Scientist: The target is the CUB domain of mouse complement C1r subcomponent-like protein: SVLLAQQSPQQLTSPGYPEPYLKGQESHTDIEAPEGFAVRLTFQDFDLEPSPDCEGDSVTISTGGTDATRLCGRQGSPLGNPPGHREFVSSGRSLRLTFQAHSSSKSKITHLHKGFLALYQAV

The starting binder is a nanobody: QWQLVESGGGLVQAGGSLRLSCTASGFTFSRYSFGWYRQTAGNEREWVAFIIHIGSTTYADSVKGRFTISRDNAKNTVYLQMNSLKPEDTAVYYCAATKLNSPGYSWGQGTPVTVSS

Here is the predicted structure of the unmutated complex.
């Protein structure tokens, strides 16, 4: 989907948040700011199943350069790569967020995870 | 009936402090996110601070370090503690409420704050 950022904060969540996300869910979100602005995104709640290099469930942030940051785990946990209090600011007018909940590699799903809530805004 | 009522505004000298309150009624307070906004005559409403339903906060750069937003779910009240006030903080302050996955805000009627030099 495509979202238009405003100077006031706006909320973006994983599907079904705050209820636990289902395996196999996926979303792709492009956030675009008005001319002359960048997109700033921060995570206010973040709870994904952790995995090495976030190869399982993940949120990927692309800020417009060549780099993308892959996130997983839970705020405050040393496992995975949770976002903490980091601010993600696009280099241009656009930021892409991809959420993937693989059905996958561990199969033995005994823990429930809420997904995420982020705030975005034009800056 | 669904309401947001702001209070605590007034006249204060530069460098002083005020605490604004916003009391909500008629809905499940703990499931809402809240913001404070301010407006001067002839200008668009400016975002000041935001607190989500689980308590995480964010602030506009112009108030960061001086203002603190908080919530008391037991009292259905959101607060804005304003310290080190400057004349440019003079505005009508509005409380706003929104739910997850909702594009709209519900607004209070505002409380005026005047900061004198």
């Amino acid at each position: 989907s495509v979202l238009l950022a405003q100077q006031s904060p706006q909320q973006l969540t994983s599907p079904g948040y705050p209820e636990p996300y289902l395996k196999g869910q996926e979303s792709h979100t492009d956030i675009e700011a008005p001319e002359g602005f960048a997109v700033r995104l921060t995570f206010q709640d973040f709870d994904l199943e952790p995995s090495p290099d976030c190869e399982g469930d993940s949120v990927t942030i692309s800020t417009g350069g060549t780099d993308a940051t892959r996130l997983c785990g839970r705020q405050g946990s040393p496992l995975g790569n949770p976002p903490g209090h980091r601010e993600f600011v696009s280099s241009g007018r656009s930021l892409r967020l991809t959420f993937q909940a693989h059905s996958s590699s561990k199969s033995k799903i005994t823990h429930l995870h809420k997904g995420f809530l982020a705030l975005y805004q034009a800056v | 009936q669904w309401q947001l009522v702001e209070s605590g505004g007034g006249l204060v000298q530069a460098g002083g402090s005020l605490r604004l309150s916003c009391t909500a009624s008629g809905f499940t307070f703990s499931r809402y996110s809240f913001g404070w906004y301010r407006q001067t005559a002839g200008n668009e409403r400016e975002w000041v601070a935001f607190i989500i339903h689980i308590g995480s906060t964010t602030y506009a750069d112009s108030v960061k370090g001086r203002f603190t937003i908080s919530r008391d779910n037991a009292k259905n009240t959101v607060y804005l503690q304003m310290n080190s006030l400057k004349p440019e903080d003079t505005a009508v302050y509005y409380c706003a409420a929104t739910k997850l996955n909702s594009p709209g805000y519900s607004w209070g009627q505002g409380t005026p704050v005047t900061v004198s030099s």

Where does it sit?

Colleague: On a site built from target strands carrying Gln10, Gln11, Thr13, Gln44, Asp45, Leu117 and Leu119, and loops carrying Ser8, Pro9 and Tyr17. The binder's CDR2 covers both leucines, CDR3 reaches target Pro9, Thr13 and Tyr17, and framework Trp47 rests against target Ser8 and Pro9. Numbering runs sequentially along each chain, not by an antibody scheme. All structures and binding changes here are computational predictions, not measurements.

Scientist: Each mutant alters the binder's parent sequence, the best design so far. CDR1's Ser33 hydrogen-bonds to target Gln11. What does Ser33→Arg do?

Colleague: Predicted affinity falls sharply, and the mutant has no reliable placement on the target. Arginine is probably too long for the space serine occupies. Ser33 stays.

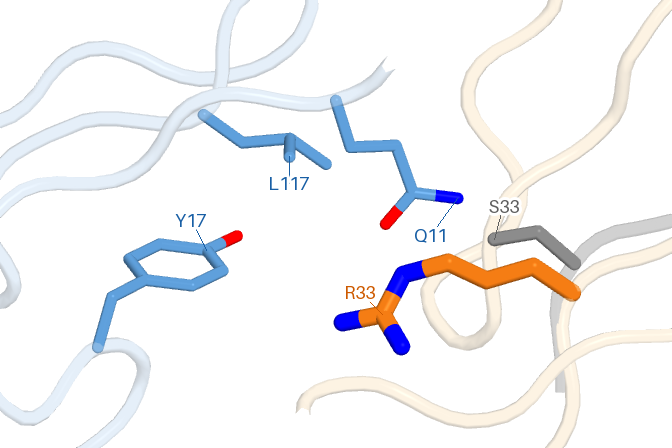
Ser33→Arg beside target Gln11, Tyr17 and Leu117, with the old side chain gray, the new one orange and target residues blue. Only one of the repeated predictions is pictured each time, with dashes for its possible hydrogen bonds; only those that persist from model to model count as bonds in the text.

Scientist: In CDR3, Asn101 hydrogen-bonds to target Thr13. What about Asn101→Ser?

Colleague: It is predicted to be tolerated, without a gain, so the parent sequence stands. Serine makes no lasting contact, and binder Leu100 leaves target Leu117. That suggests the hydrogen bond contributes little overall.

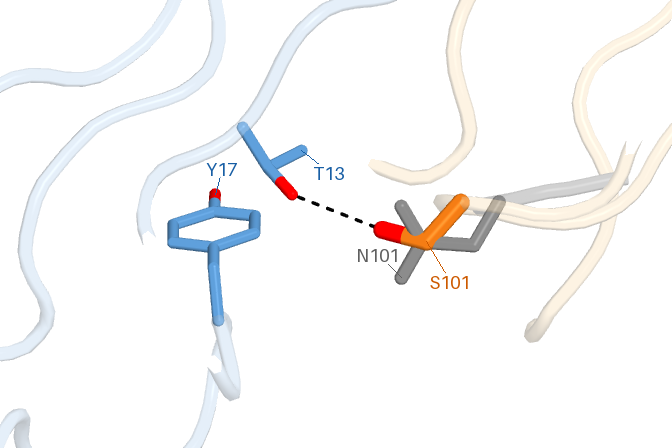
Asn101→Ser near target Thr13 and Tyr17.

Scientist: Pro103, in the same loop, has no stable contact with the target. And Pro103→Asn?

Colleague: The predicted effect is positive, and this becomes the parent sequence. Asparagine lies against target Gln10 and hydrogen-bonds to the backbone of target Gln11, while the backbone of binder Lys99 also gains a bond to Gln11. An amide side chain offers hydrogen bonding that proline cannot, which may anchor the loop along this strand.

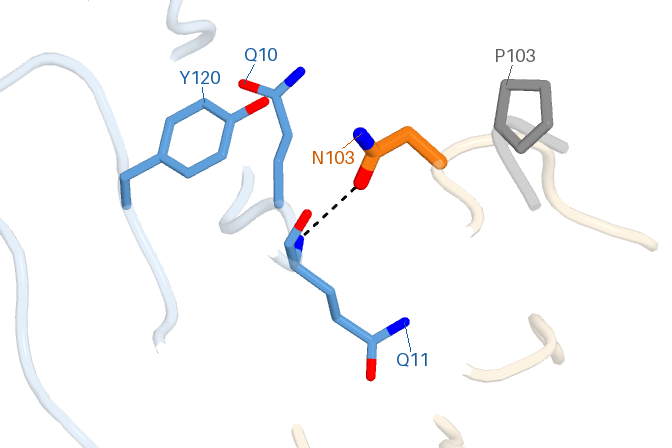
Pro103→Asn with target Gln10, Gln11 and Tyr120.

Scientist: CDR2's Thr58 touches target Leu119. How does Thr58→Val fare?

Colleague: It scores level with the parent sequence and is not kept. Valine, similar in shape, retains the contact. Binder Ile52 also reaches Leu119, but binder Ser56 loses a hydrogen bond to target Gln44, so the changes may cancel.

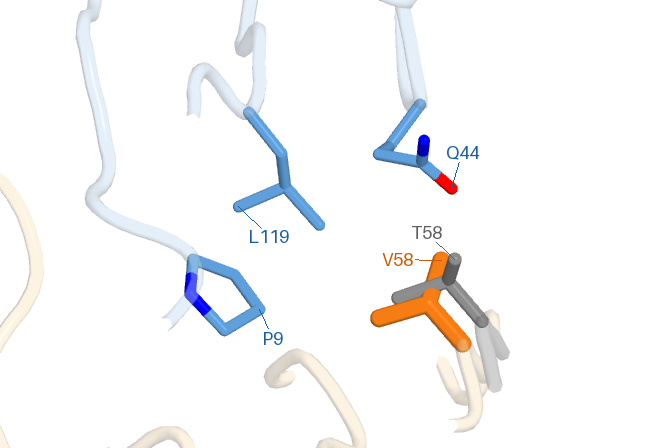
Thr58→Val among target Pro9, Gln44 and Leu119.

Scientist: Binder Asn101 still touches and hydrogen-bonds to target Thr13. What happens with Asn101→Gly?

Colleague: Predicted affinity rises, and Gly101 joins Asn103 in the parent sequence. Glycine only grazes target Gln11 and Thr13, and binder Tyr105 loses its hydrogen bond to the backbone of target Pro9. The contacts don't explain the gain; perhaps glycine lets the loop bend with less strain.

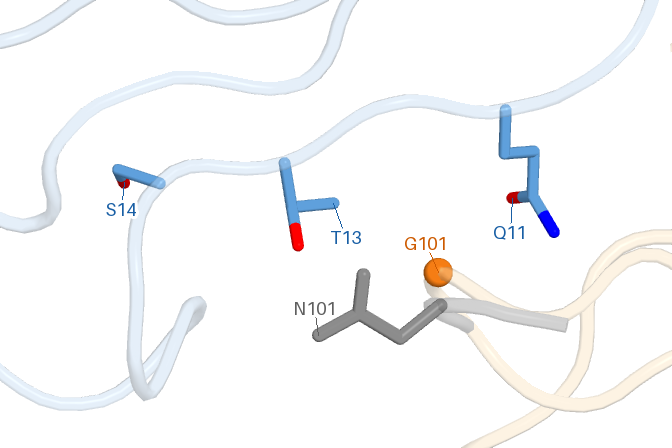
Asn101→Gly beside target Gln11, Thr13 and Ser14.

Scientist: Binder Lys99 and Ser102 bond to target Gln11 through their backbones, and Asn103 meets target Gln10 and Gln11. What about Lys99→Leu, Ser102→Met and Asn103→Leu together?

Colleague: The combination is predicted to be severely damaging and is dropped. No dependable binding arrangement emerges. Leucine cannot reproduce asparagine's side-chain hydrogen bonding, and hydrophobic residues may suit this polar strand poorly, but no single mutation can be blamed.

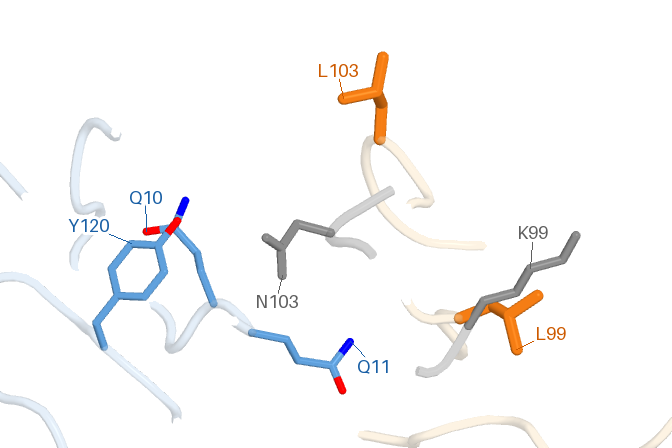
Asn103→Leu and Lys99→Leu, overlaid on the parent sequence's pose, with target Gln10, Gln11 and Tyr120.

Scientist: Binder Ile52 contacts target Gln44 and Leu117, and binder Ile54 contacts target Asp45. Suppose Ile52→Thr and Ile54→Leu come with Asn103→Gly, at the position beside target Gln10 and Gln11?

Colleague: That mutant scores far below the parent sequence, which stays. It cannot be placed with confidence. Losing the Asn103 anchor is a plausible cause, though the CDR2 mutations could also contribute.

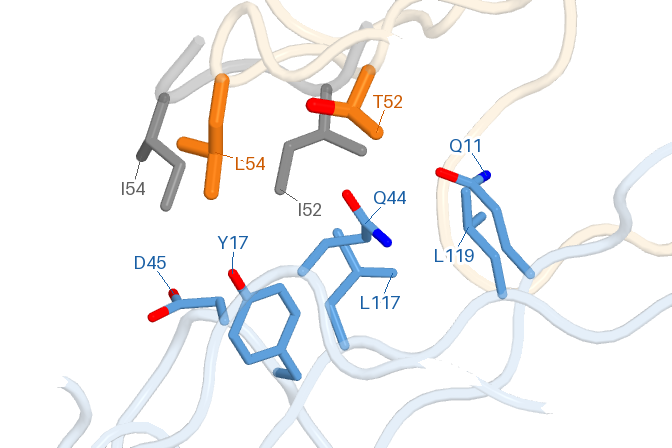
Ile52→Thr and Ile54→Leu near target Gln44, Asp45, Leu117 and Leu119.

Scientist: Binder Gly101 only skims target Gln11 and Thr13. What does Gly101→Tyr do?

Colleague: It is predicted to impair binding greatly, so glycine remains. Yet tyrosine lies against target Thr13, Tyr17 and Pro18 and hydrogen-bonds to the Tyr17 backbone, while binder Tyr105 regains its bond to target Pro9. Those contacts don't account for the loss. The loop may need glycine's flexibility more than extra contact.

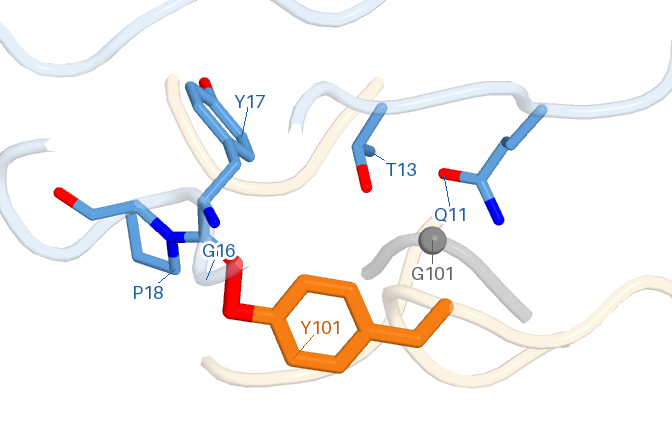
Gly101→Tyr with target Thr13, Tyr17 and Pro18.

Scientist: CDR2's His53 rests against target Tyr17. And His53→Phe?

Colleague: The predicted effect is strongly negative, and histidine stays. Phenylalanine meets target Leu117 instead. Elsewhere the binder gains contacts with target Ser8, Pro9 and Leu119, but its Ser56 and Thr58 lose their packing. The more hydrophobic ring may favor the leucine and shift CDR2 unfavorably.

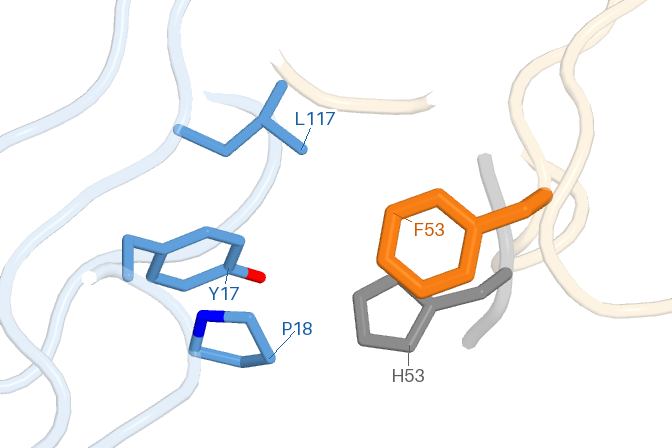
His53→Phe beside target Tyr17, Pro18 and Leu117.

Scientist: Binder Ile52 touches target Gln44 and Leu117, binder Thr58 touches target Leu119, and binder Leu100 now touches target Pro18. What about Ile52→Thr, Thr58→Val and Leu100→Val together?

Colleague: They are predicted to improve binding, and all enter the parent sequence. Thr52 keeps the old contacts and adds target Leu119, Val58 spans target Pro9 and Leu119, and Val100 meets target Tyr17. Binder Tyr37 and Phe50 also gain target Ser8 and Pro9, respectively. Smaller side chains at 52 and 100 may let the surfaces settle closer, though this mutant doesn't separate the contributions.

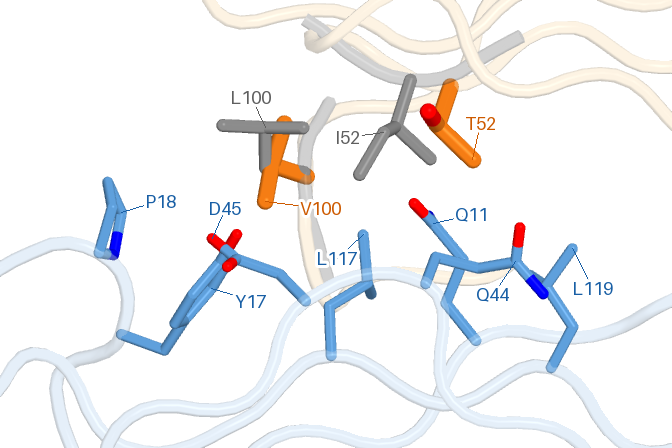
Ile52→Thr and Leu100→Val among target Tyr17, Pro18, Gln44, Leu117 and Leu119.

Scientist: Binder Tyr105 now just brushes target Pro9. How does Tyr105→Met compare?

Colleague: Predicted affinity is essentially unchanged, and tyrosine is retained. Methionine finds no consistent partner, so this position seems to contribute little.

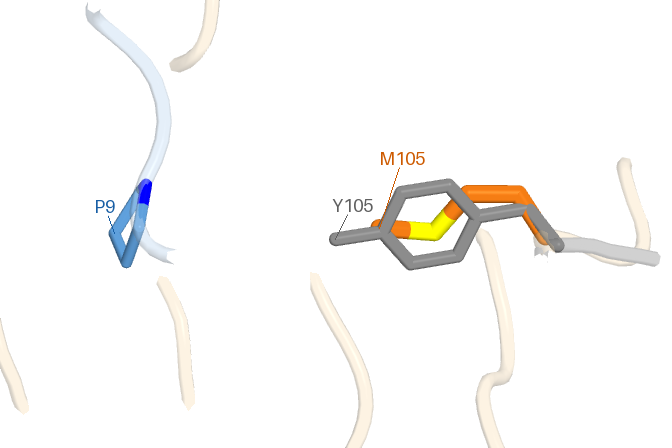
Tyr105→Met near target Pro9.

Scientist: Binder Gly101 still grazes target Gln11 and Thr13. What if Gly101→Asn restores the starting residue?

Colleague: The mutant scores below the parent sequence, so Gly101 stays. Asparagine only brushes target Tyr17, without its earlier bond to Thr13. This fits a loop that prefers glycine's backbone freedom or its lack of a side chain.

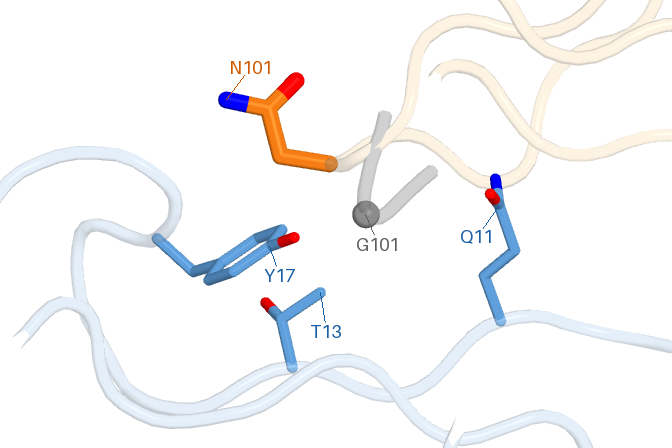
Gly101→Asn with target Gln11, Thr13 and Tyr17.

Scientist: Binder Asn103 lies against target Gln10 and bonds to the Gln11 backbone. What follows from Asn103→Tyr?

Colleague: Predicted affinity falls, and asparagine is kept. Tyrosine makes only glancing contact with target Leu3, Gln11 and Tyr120, and binder Lys99 and Ser102 lose their backbone bonds to Gln11. A salt bridge from binder Arg31 to target Glu19 and a bond from binder Tyr105 to target Pro9 don't compensate. The small amide probably holds the neighboring backbone in place.

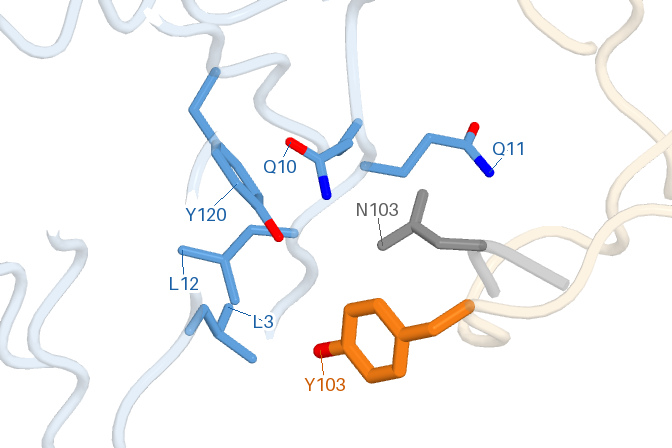
Asn103→Tyr beside target Leu3, Gln10, Gln11 and Tyr120.

Scientist: CDR3's Thr98 has only marginal contact with target Gln11. And Thr98→Glu?

Colleague: It is predicted to be damaging and is not carried forward. Glutamate hydrogen-bonds to Gln11, but binder Val58 loses contact with target Leu119. The new bond may not repay that lost packing or the cost of partly burying a charge.

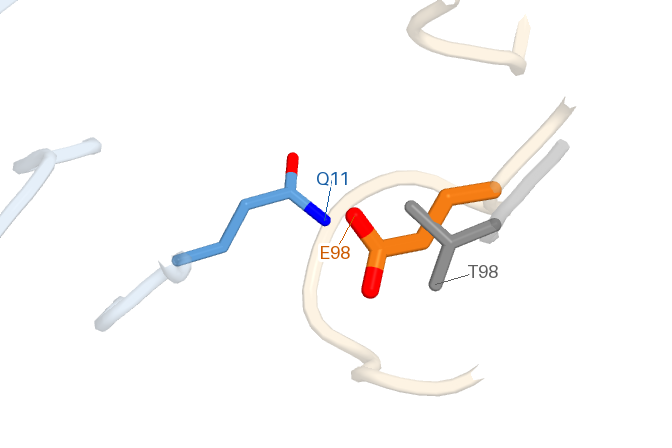
Thr98→Glu next to target Gln11.

Scientist: Binder Val100 sits against target Tyr17. What does the reversal Val100→Leu do?

Colleague: The predicted effect is negative, so valine stays. Leucine reaches target Tyr17, Pro18 and Leu117, and binder Tyr105 bonds to the backbone of target Pro9 again, so lost contact is not the explanation. Compact valine may simply fit the loop better. This mutant does isolate a predicted benefit of Val100 in the present parent sequence.

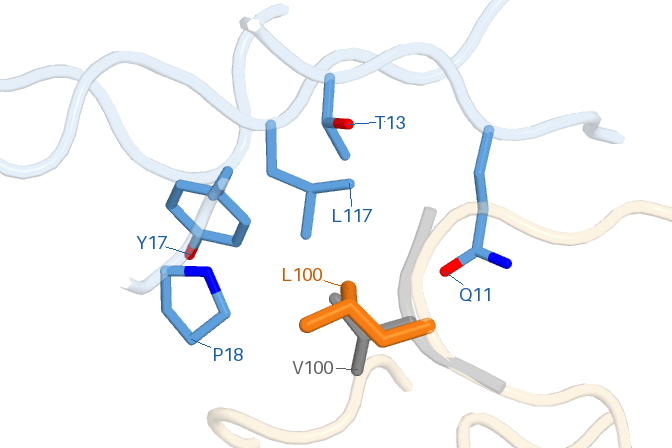
Val100→Leu among target Tyr17, Pro18 and Leu117.

Scientist: CDR2's Phe50 covers target Pro9, Gln11 and Leu119. What about Phe50→Asp?

Colleague: Predicted affinity falls steeply, and phenylalanine remains. The mutant has no trustworthy pose. Aspartate removes a broad ring and probably puts a charge against largely nonpolar surface.

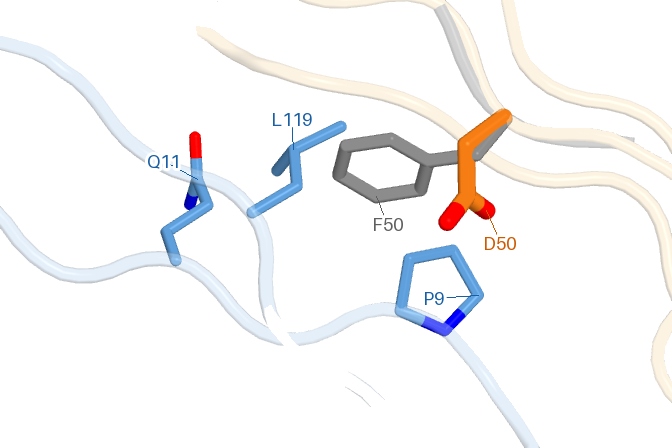
Phe50→Asp, overlaid on the parent sequence's pose, with target Pro9, Gln11 and Leu119.

Scientist: Which design is best overall?

Colleague: The one carrying Ile52→Thr, Thr58→Val, Leu100→Val, Asn101→Gly and Pro103→Asn. It scores far above the start, with a confidently predicted interface: QWQLVESGGGLVQAGGSLRLSCTASGFTFSRYSFGWYRQTAGNEREWVAFITHIGSTVYADSVKGRFTISRDNAKNTVYLQMNSLKPEDTAVYYCAATKVGSNGYSWGQGTPVTVSS

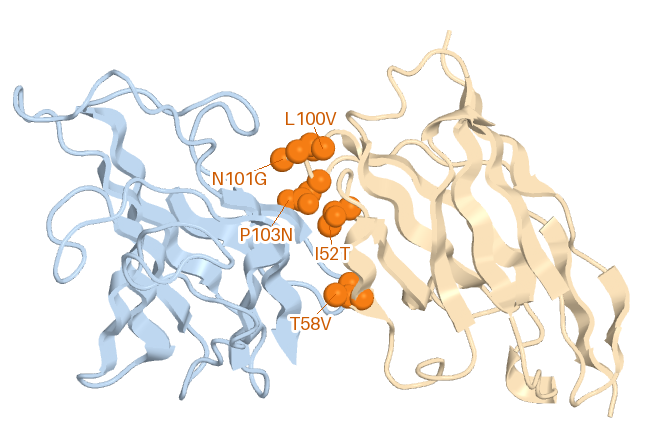
The final complex, with the target pale blue, the binder pale orange and side chains that differ from the start as orange spheres.

Scientist: So what does this target want from a binder?

Colleague: The predictions favor close packing over target Pro9, Leu117 and Leu119. The binder supplies it with aromatic Trp47 and Phe50 and compact Thr52 and Val58, although neither of the last two shows a benefit alone. Beside target Tyr17, they favor histidine over phenylalanine at binder position 53, and valine over leucine at 100.

They also favor hydrogen bonds around target Gln11, from the binder's small Ser33, the amide of Asn103, and the backbones of Lys99 and Ser102. Glycine is the preferred residue tried at 101, while 105 accepts tyrosine or methionine.

They argue against a long charged residue at binder position 33, acidic residues at 50 or 98, and bulky rings at 101 or 103. Added contacts alone are a poor guide here, since Tyr101, Glu98 and Leu100 each give the binder new ones while predicted affinity falls.